# Side-chain substitutions in a minibinder against Drosophila GH16300

A leucine in a loop of the Drosophila protein GH16300 lies where two helices of an 80-residue minibinder meet the target's surface. Around it are aromatic rings, prolines and the backbone of neighbouring loops and strands. The structures described here are computed, and every effect on binding comes from a calculated score of the interface, not from an experiment.

Target sequence: MWLSVKFFLLLLVVAKSTKTRFTNVECEMLDPLYATFKECKLKILGRGIVGLNVYATLNQGPFKTAKVNVCVWRKFNGYRPFLFNTTFDFCKFMDKSKEKLSYIRLILNAISESSNLNHSCPYEHSIIVRDLVLKEEFFKLAPIPSGQYKIQIMAATNNQWKVNINIHGFVGDLKK

Starting binder: QEEVDQDFFELFEEFLERFYKNGKKGFEKLRELFEQKFEQYLKRLSSPSDRERIQERMEDFREVMEVVRERVEEERRRRQ

Computed backbone of the complex, before any changes:
């Protein structure tokens, strides 16, 4: 029994250590009158495949403007901001088509593959991300070091923060 | 406050765009140019908190540059 417990704990540590994948998600509605999270979880979709699932119904709407802050955090002893912390007008951004490189565009492209966050404002429907898998190809133009990260997404309307989403992921050695 | 993060980020995106548009060539020369651009930007900031923020972002840039350097070196070895 006791040797089996040690062996089991070692296997758990080894099993999670090398593959790029989502590791946690936390959704907080700062103003519950604005929207409701019906789903905010990770689902095991297969061996080593983790799907992000977020489903929010809008209690107020439609929204035609939204201020969004995106901050990437990297884990050292604790989390600290890493490289990317910016605030933008989401609806203006979705209206623009740019040829130049944009990290916000890269993030949105990754999310858009598995969500209905894929069109210009206004948004009159529920926001759904279904079975989004963190793929190494998402980092093709984003050469970040391996490690534990989280992306924090906050959204505001009427100069008040309404939503706080934290998506955790491990980024493995990206060979490109 | 967040304007400095946006300014840094635009310069960083400009670096990567030029690097990729040039077929990932001239990395060290381009890196050195943008290091100088970041240093010049840092010198124009008067707020101590803004300067500390940009110094932290410049360290992040350097860590990313190590990843890029490894990728460039790997591609060179693959061709040999």
């Amino acid at each position: 029994m006791w040797l089996s417990v040690k062996f089991f704990l070692l296997l758990l540590v080894v099993a999670k250590s090398t593959k790029t994948r989502f590791t946690n998600v936390e959704c907080e509605m700062l103003d519950p009158l604005y929207a409701t999270f019906k789903e905010c979880k990770l689902k095991i979709l297969g061996r080593g495949i983790v799907g992000l699932n977020v489903y929010a119904t809008l209690n107020q709407g439609p929204f035609k403007t939204a201020k969004v802050n995106v901050c990437v955090w990297r884990k050292f002893n604790g989390y600290r901001p890493f490289l990317f912390n910016t605030t933008f007008d989401f609806c203006k951004f979705m209206d623009k088509s740019k040829e130049k490189l944009s990290y916000i565009r890269l993030i949105l492209n990754a999310i858009s593959e598995s969500s209905n966050l894929n069109h210009s404002c206004p948004y009159e429907h529920s926001i759904i991300v279904r079975d989004l898998v963190l793929k190494e190809e998402f980092f093709k133009l984003a050469p970040i070091p391996s490690g534990q990260y989280k992306i924090q997404i906050m959204a505001a309307t009427n100069n008040q923060w309404k939503v706080n989403i934290n998506i955790h992921g491990f980024v493995g050695d990206l060979k490109k | 406050q967040e304007e400095v993060d946006q300014d840094f980020f635009e310069l960083f995106e400009e670096f990567l765009e030029r690097f990729y548009k040039n077929g990932k060539k001239g990395f060290e020369k381009l890196r050195e140019l943008f290091e100088q651009k970041f240093e010049q930007y840092l010198k124009r900031l008067s707020s101590p908190s803004d300067r500390e923020r940009i110094q932290e972002r410049m360290e992040d840039f350097r860590e990313v540059m190590e990843v890029v350097r490894e990728r460039v070196e790997e591609e060179r070895r693959r061709r040999q």

That leucine is the target's Leu83. The binder's first helix runs past it towards Tyr103 and Leu141, and the third runs from Arg80 towards Pro143 and Pro145. Each candidate is compared with the baseline, the best design up to that point. Substituted residues always belong to the binder, and the partners they touch belong to the target.

## Tyrosine in place of Lys24, alanine in place of Glu63

Lys24 sits in a binder loop with no steady target contact, while Glu63, on the third helix, forms a salt bridge with the target's Arg74. The candidate ranks higher and becomes the baseline, carrying both substitutions forward. Tyr24 finds no partner, Ala63 only grazes the target's Arg74 and Pro145, and the binder's Glu59 gains a salt bridge to the target's Arg80. The original bridge appears dispensable, though neither substitution can be credited alone.

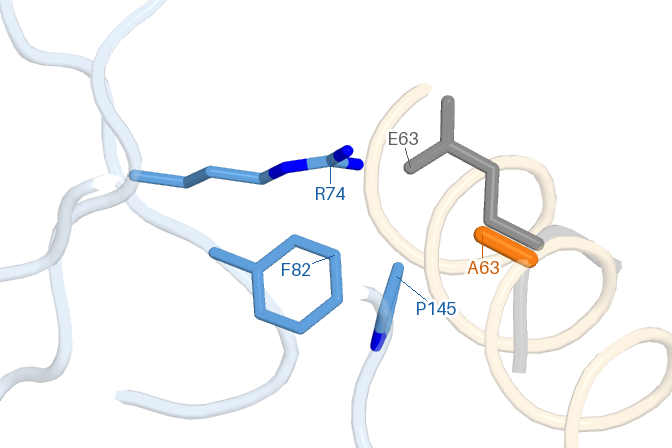
Alanine in place of Glu63 near the target's Arg74, Phe82 and Pro145, with the old side chain gray, the new one orange and target residues blue. Throughout, dashed lines are the polar contacts of just the one model drawn; the text goes by what most predictions agree on, which may be fewer bonds.

## Arginine in place of Phe8, methionine in place of Phe12

Both first-helix phenylalanines rest on Leu83, and Phe12 also meets Tyr103. Computed binding goes down sharply. Met12 keeps both partners, but Arg8 has no steady contact, and the binder's Arg57 stops packing against Pro81 and Leu83. A charged side chain is probably a poor cover for the nonpolar leucine.

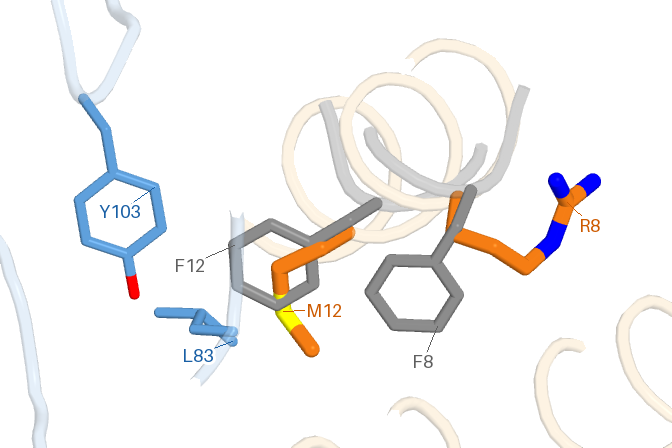
Arginine in place of Phe8 and methionine in place of Phe12, with the target's Leu83 and Tyr103.

## Serine in place of Asp5, tyrosine in place of Glu13

On the first helix, Asp5 lies against Asn85 and Glu13 hydrogen-bonds to the backbone of Tyr103. This candidate is far inferior by the score. Ser5 loses contact, whereas Tyr13 reaches Leu101, Ser102, Leu106 and Leu141, bonding to the last one's backbone. However, the binder's Phe12 leaves Leu83 and Tyr103, and its Leu16 leaves Tyr103. The new ring may gain its contacts at the expense of more valuable packing.

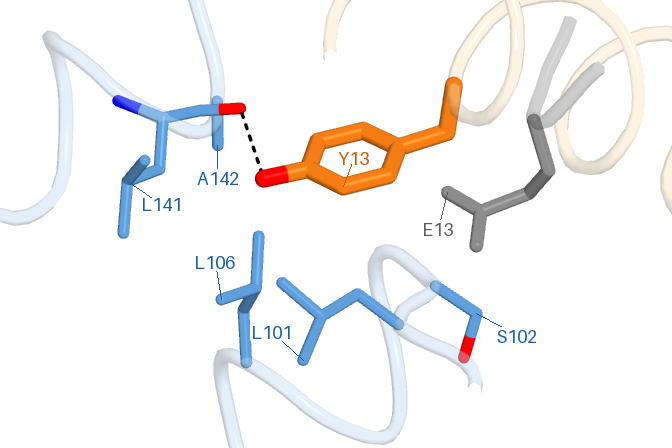
Tyrosine in place of Glu13 near the target's Leu101, Ser102, Leu106 and Leu141, with the old binder laid onto the new pose.

## Tryptophan in place of Phe9, alanine in place of Val67

Phe9, on the first helix, packs against Phe84, Thr86 and Ile104, and Val67, on the third, against Pro145. Predicted binding is much weaker. Trp9 trades Ile104 for Tyr103, Ala67 touches Pro143 and Ile144, and the binder's Val64 and Arg71 both come off Pro143. Enlarging one side chain while shrinking the other may unsettle how the helices sit.

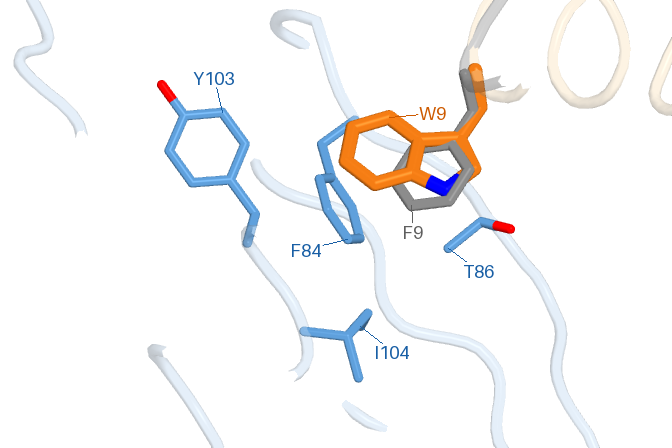
Tryptophan in place of Phe9, with the target's Phe84, Thr86, Tyr103 and Ile104.

## Aspartate in place of Lys43, isoleucine in place of Met58

Neither Lys43, on the second helix, nor Met58, on the third, steadily touches the target. The candidate ranks far lower. The replacements make no contact either, yet the binder's Phe12 loses Tyr103 and its Arg57 loses a backbone bond to Pro81, while its Glu70 gains a salt bridge to Lys175. No direct contact explains the result. Aspartate and isoleucine both favor helices less than the residues they replace, so the fold may be disturbed.

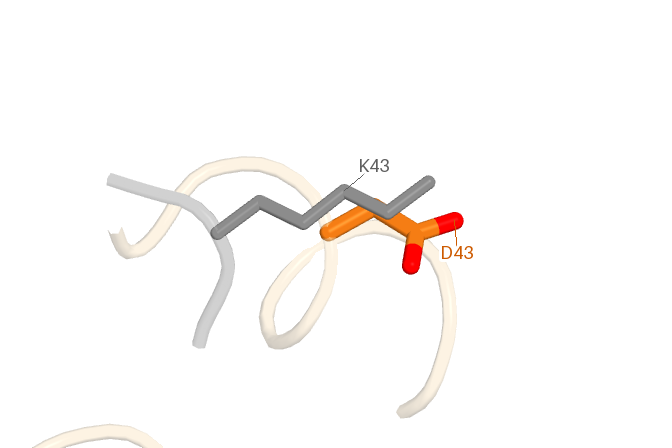
Aspartate in place of Lys43, with no target residue close enough to be drawn.

## Methionine in place of Asp5, isoleucine in place of Val64 and Arg71

Asp5 touches Asn85. On the third helix, Val64 sits among Phe82, Leu83 and Pro143, and Arg71 lies on Pro143 while bonding to the backbone of Phe139 and Lys140. The candidate is expected to be a much weaker binder. Its position on the target cannot be modelled reliably, so new contacts are unknown. Crowding at position 64 is conceivable, and isoleucine cannot make arginine's side-chain hydrogen bonds.

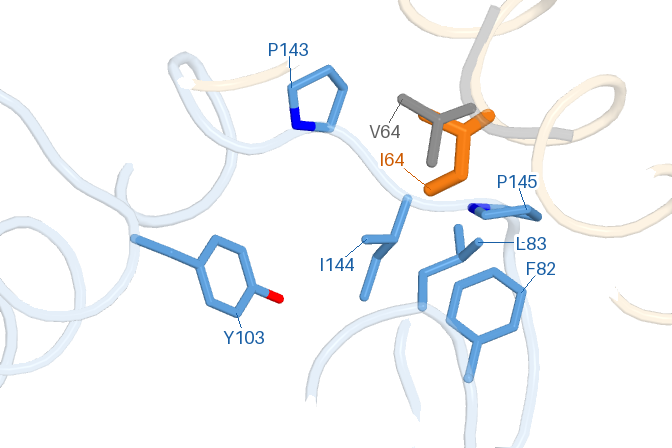
Isoleucine in place of Val64, with the target's Phe82, Leu83, Tyr103 and Pro143.

## Tyrosine in place of Phe8, tryptophan in place of Tyr20, glutamine in place of Glu70

Phe8 covers Leu83, and Glu70 only brushes Lys175. Tyr20, late in the first helix, packs against Leu101 and Leu141 and bonds to the latter's backbone. Computed binding goes down steeply. Tyr8 keeps Leu83, Trp20 adds Ser102 and Leu106 to its partners, and Gln70 makes no steady contact. Meanwhile the binder's Asp5, Gln6 and Arg57 lose contacts with Asn85, Thr86 and Pro81, respectively, which suggests that the larger rings displace the binder slightly.

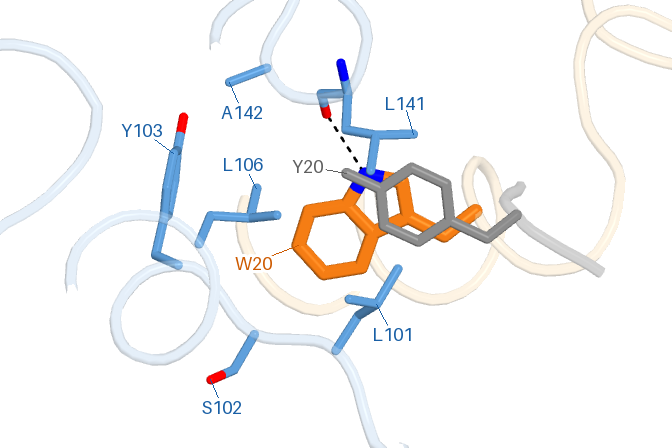
Tryptophan in place of Tyr20, with the target's Leu101, Ser102, Leu106 and Leu141.

## Asparagine in place of Gln6, valine in place of Phe8

Early in the first helix, Gln6 hydrogen-bonds to Thr86 and Phe8 rests on Leu83. The candidate is inferior by the score. Asn6 preserves the bond, but Val8 loses the leucine, and the binder's Asp5 leaves Asn85. Valine is probably too short here, nonpolar though it is.

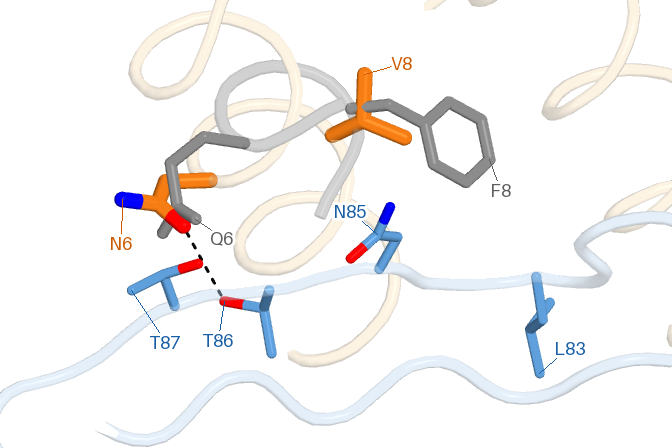
Asparagine in place of Gln6 and valine in place of Phe8, with the target's Leu83, Asn85, Thr86 and Thr87.

## Arginine in place of Tyr20, leucine in place of Arg57, methionine in place of Ala63

Tyr20 lies on Leu101 and Leu141. On the third helix, Arg57 packs against Pro81 and Leu83 and bonds to the Pro81 backbone, while Ala63 hardly reaches the target. Predicted binding is weaker. Arg20 bonds to the backbone of Leu101 and Leu141 without packing on them, Leu57 keeps only Leu83, and the binder's Val64 loses that leucine. Met63 gains the target's Phe76, Phe82 and Pro145, apparently too little to compensate.

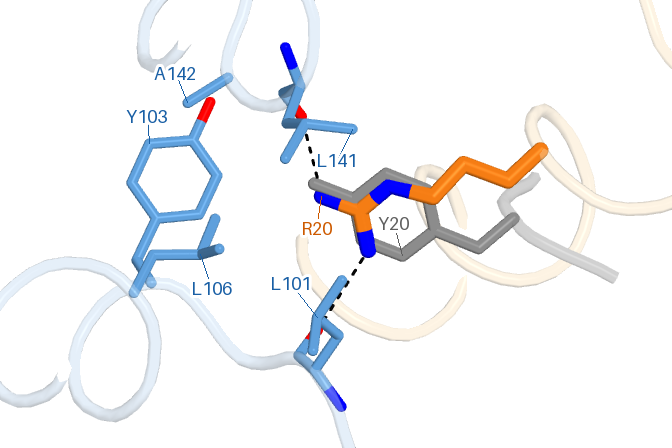
Arginine in place of Tyr20, with the target's Leu101, Tyr103, Leu106 and Leu141.

## Lysine in place of Gln6, tyrosine in place of Phe12, asparagine in place of Asp60

Gln6 bonds to Thr86, and Phe12 spans Leu83 and Tyr103. Asp60, on the third helix, lies against Phe82 and Leu83 and bonds to the Leu83 backbone. The candidate ranks much lower. Lys6 loses its partner, Tyr12 loses Tyr103, and Asn60 keeps the packing without the bond. The binder's Arg57 also releases Pro81. A carboxylate may accept the backbone hydrogen bond better than an amide, but the losses cannot be separated.

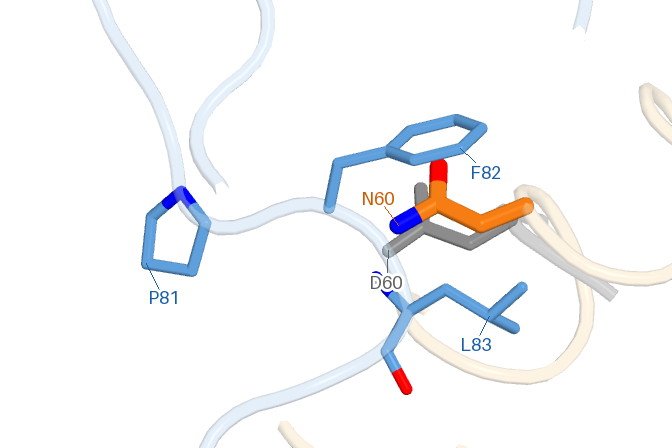
Asparagine in place of Asp60, with the target's Pro81, Phe82 and Leu83.

## Serine in place of Phe12, glutamine in place of Glu13

Phe12 packs against Leu83 and Tyr103, and its neighbour Glu13 bonds to the Tyr103 backbone. Computed binding goes down, and the binder shifts on the target. Ser12 touches Leu83 and bonds to its backbone, while Gln13 moves to Phe84 and the backbone of Asn85. Neither holds Tyr103 any longer, suggesting that the original pair helps to position the helix.

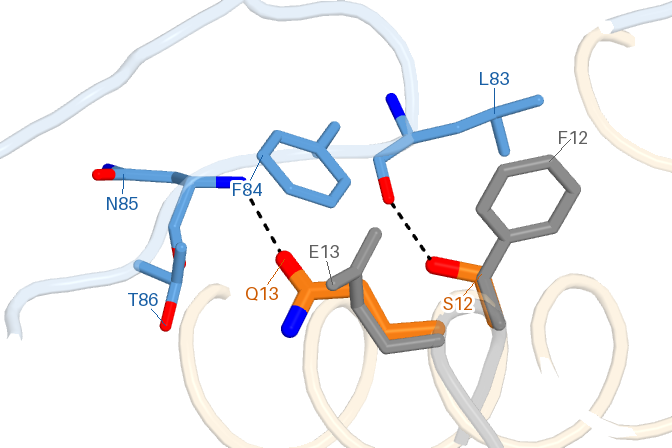
Serine in place of Phe12 and glutamine in place of Glu13 near the target's Leu83, Phe84 and Asn85, with the old binder laid onto the new pose.

## Glutamate in place of Asp5, isoleucine in place of Val68, glutamine in place of Arg71

Asp5 touches Asn85. Val68 and Arg71 share Pro143, and the arginine also bonds to the backbone of Phe139 and Lys140. A weaker binder is expected. Glu5 and Ile68 keep their partners, but Gln71 merely skims the surface. The likeliest cause is that the shorter glutamine cannot reach the backbone carbonyls that arginine engages.

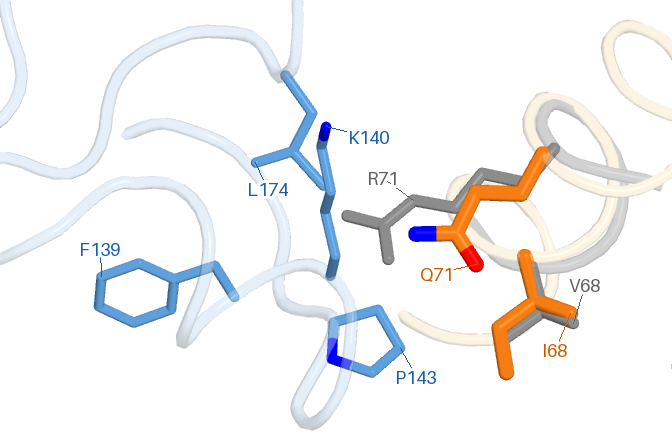
Isoleucine in place of Val68 and glutamine in place of Arg71, with the target's Phe139, Lys140, Pro143 and Leu174.

## Isoleucine in place of Phe9, glutamine in place of Glu56, isoleucine in place of Val68

Phe9 meets Phe84, Thr86 and Ile104, Glu56 grazes the target's Arg80, and Val68 rests on Pro143. The candidate is superior by the score, and all three substitutions pass into the new baseline. Ile9 packs against Phe84 and Tyr103, and the binder's Leu16 gains Leu101. Gln56 and Ile68 keep their predecessors' partners, while the binder's Glu59 loses its salt bridge and its Arg71 comes off Pro143. A compact side chain at position 9 may seat the helix better, though its contribution is not isolated.

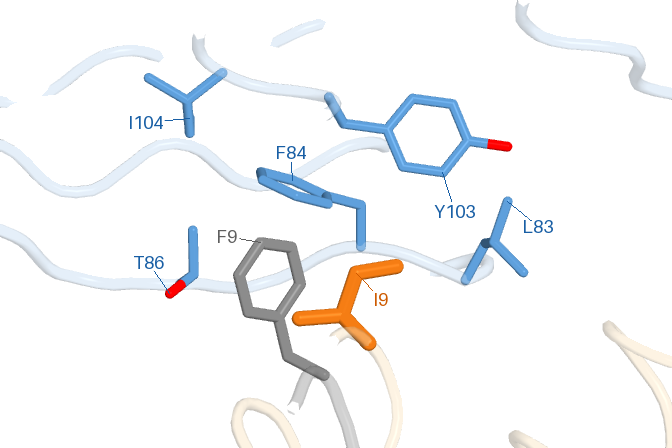
Isoleucine in place of Phe9, with the target's Leu83, Phe84, Tyr103 and Ile104.

## Leucine in place of Phe12, Gln56 and Arg57

Phe12 spans Leu83 and Tyr103, Gln56 is marginal to the target's Arg80, and Arg57 holds Pro81 and Leu83. The candidate ranks lower. Leu12 retains only Tyr103, Leu56 stays marginal, and Leu57 gives up Pro81 and scarcely meets Leu83. The added leucines probably cover this loop less well than the ring and the long arginine did.

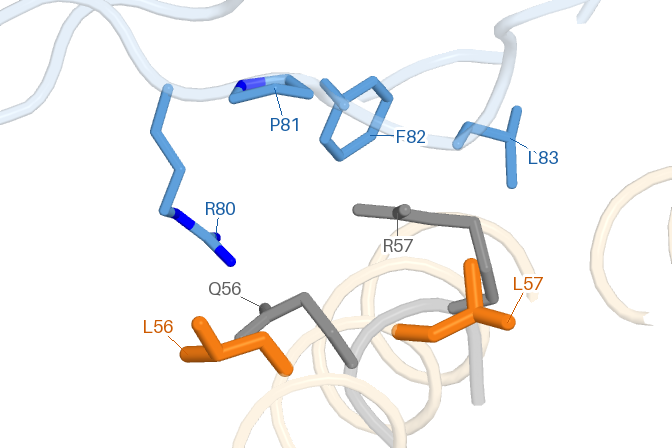
Leucine in place of Gln56 and Arg57, with the target's Arg80, Pro81, Phe82 and Leu83.

## Glutamine in place of Glu17, serine in place of Asp60

Glu17, on the first helix, lies against Leu101, and Asp60 touches Phe82 and Leu83, bonding to the latter's backbone. Predicted binding is far weaker. Ser60 keeps those contacts, but Gln17 only brushes Lys100 and Leu101, and the binder's Leu16 loses Pro143. As with Asn60, the binder's Arg57 loses its bond to Pro81, so the aspartate may help to orient the arginine. Removing negative charge near the target's Lys100 and Arg80 could also matter.

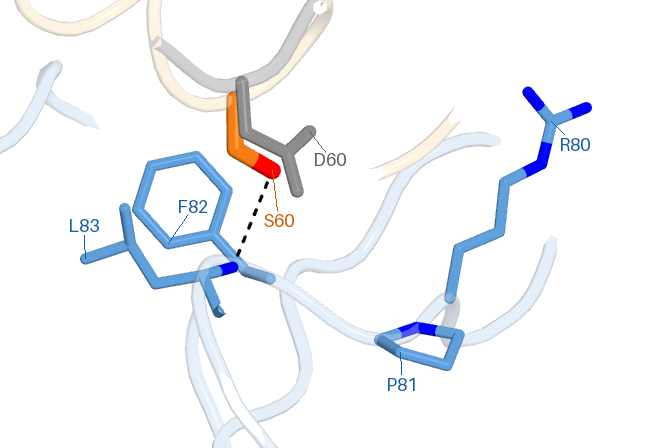
Serine in place of Asp60, with the target's Arg80, Pro81, Phe82 and Leu83.

## Glutamate in place of Ser49, arginine in place of Glu70

Both residues are on the third helix, without steady target contacts. Computed binding is essentially unchanged, and the baseline stays. Neither replacement engages the target, probably because both face solvent.

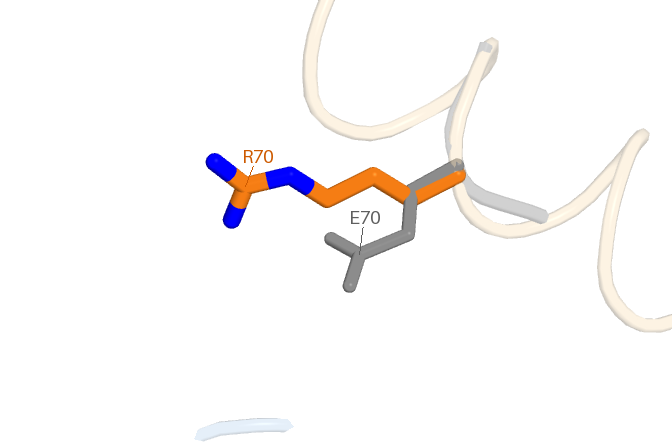
Arginine in place of Glu70, with no target residue close enough to be drawn.

## Lysine in place of Glu3, glutamate in place of Lys29, lysine in place of Gln40

Glu3, on the first helix, and Lys29 and Gln40, on the second, have no steady target partners. The candidate ranks about level with the baseline and is not kept. The new residues also stay clear of the target, so charge at these positions seems to matter little.

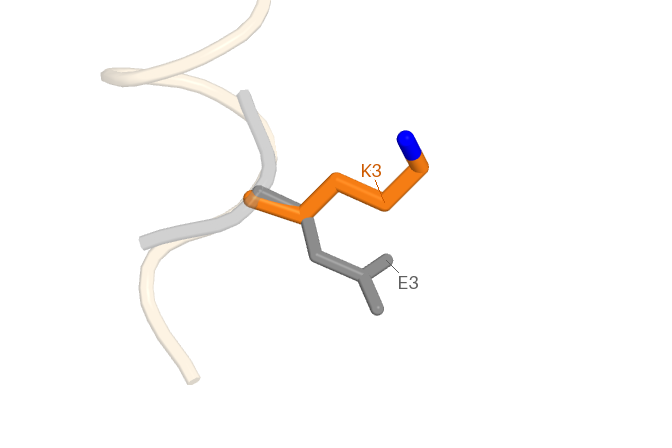
Lysine in place of Glu3, with no target residue close enough to be drawn.

## Asparagine in place of Asp5, arginine in place of Gln55

Asp5 lies against Asn85, while Gln55, on the third helix, has no steady contact. Predicted binding is about the same, and the baseline is retained. Asn5 keeps Asn85 and Arg55 finds no partner, suggesting that position 5 does not need a charge.

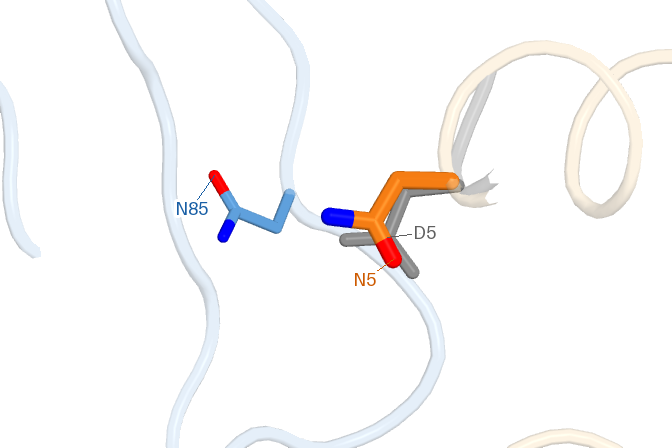
Asparagine in place of Asp5, with the target's Asn85.

## The resulting design

The best design carries Ile9, Tyr24, Gln56, Ala63 and Ile68. It ranks higher than the start, and its interface is predicted with confidence.

Final binder: QEEVDQDFIELFEEFLERFYKNGYKGFEKLRELFEQKFEQYLKRLSSPSDRERIQQRMEDFRAVMEVIRERVEEERRRRQ

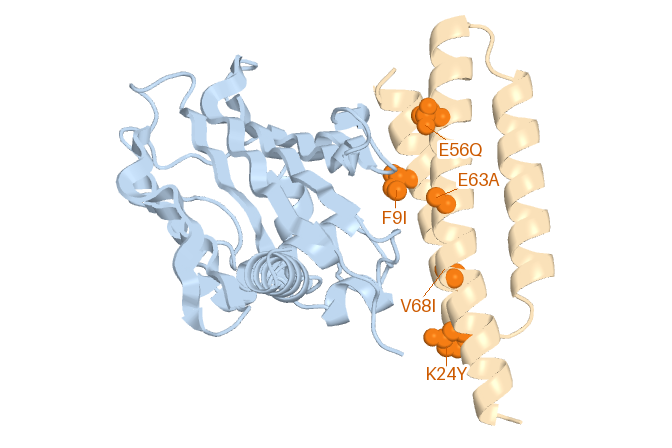
The final complex, with the target pale blue, the binder pale orange and side chains that differ from the start as orange spheres.

## What the predictions favor against GH16300

Because substitutions came in groups, these preferences are inferences. The predictions favor nonpolar cover over the target's Leu83, Tyr103 and Pro143. On the binder, this means phenylalanine at positions 8 and 12, isoleucine at 9, leucine at 16, valine at 64 and 67, and isoleucine or valine at 68.

Around this core, they favor binder side chains that hydrogen-bond to the target's backbone: Glu13 to Tyr103, Tyr20 to Lys140 and Leu141, Arg57 to Pro81, Asp60 to Leu83, and Arg71 to Phe139 and Lys140. The binder's Gln6 and Glu17 add edge contacts with Thr86 and Leu101. Salt bridges to the target's Arg74 and Arg80 appear optional, and binder positions 3, 29, 40, 49, 55 and 70 tolerate changes in charge.

The predictions argue against replacing either phenylalanine, adding bulkier rings at positions 9, 13 or 20, or giving up Arg57, Asp60 or Arg71. They also counsel care with residues that touch no target atom but may support the binder's helices, such as Lys43 and Met58.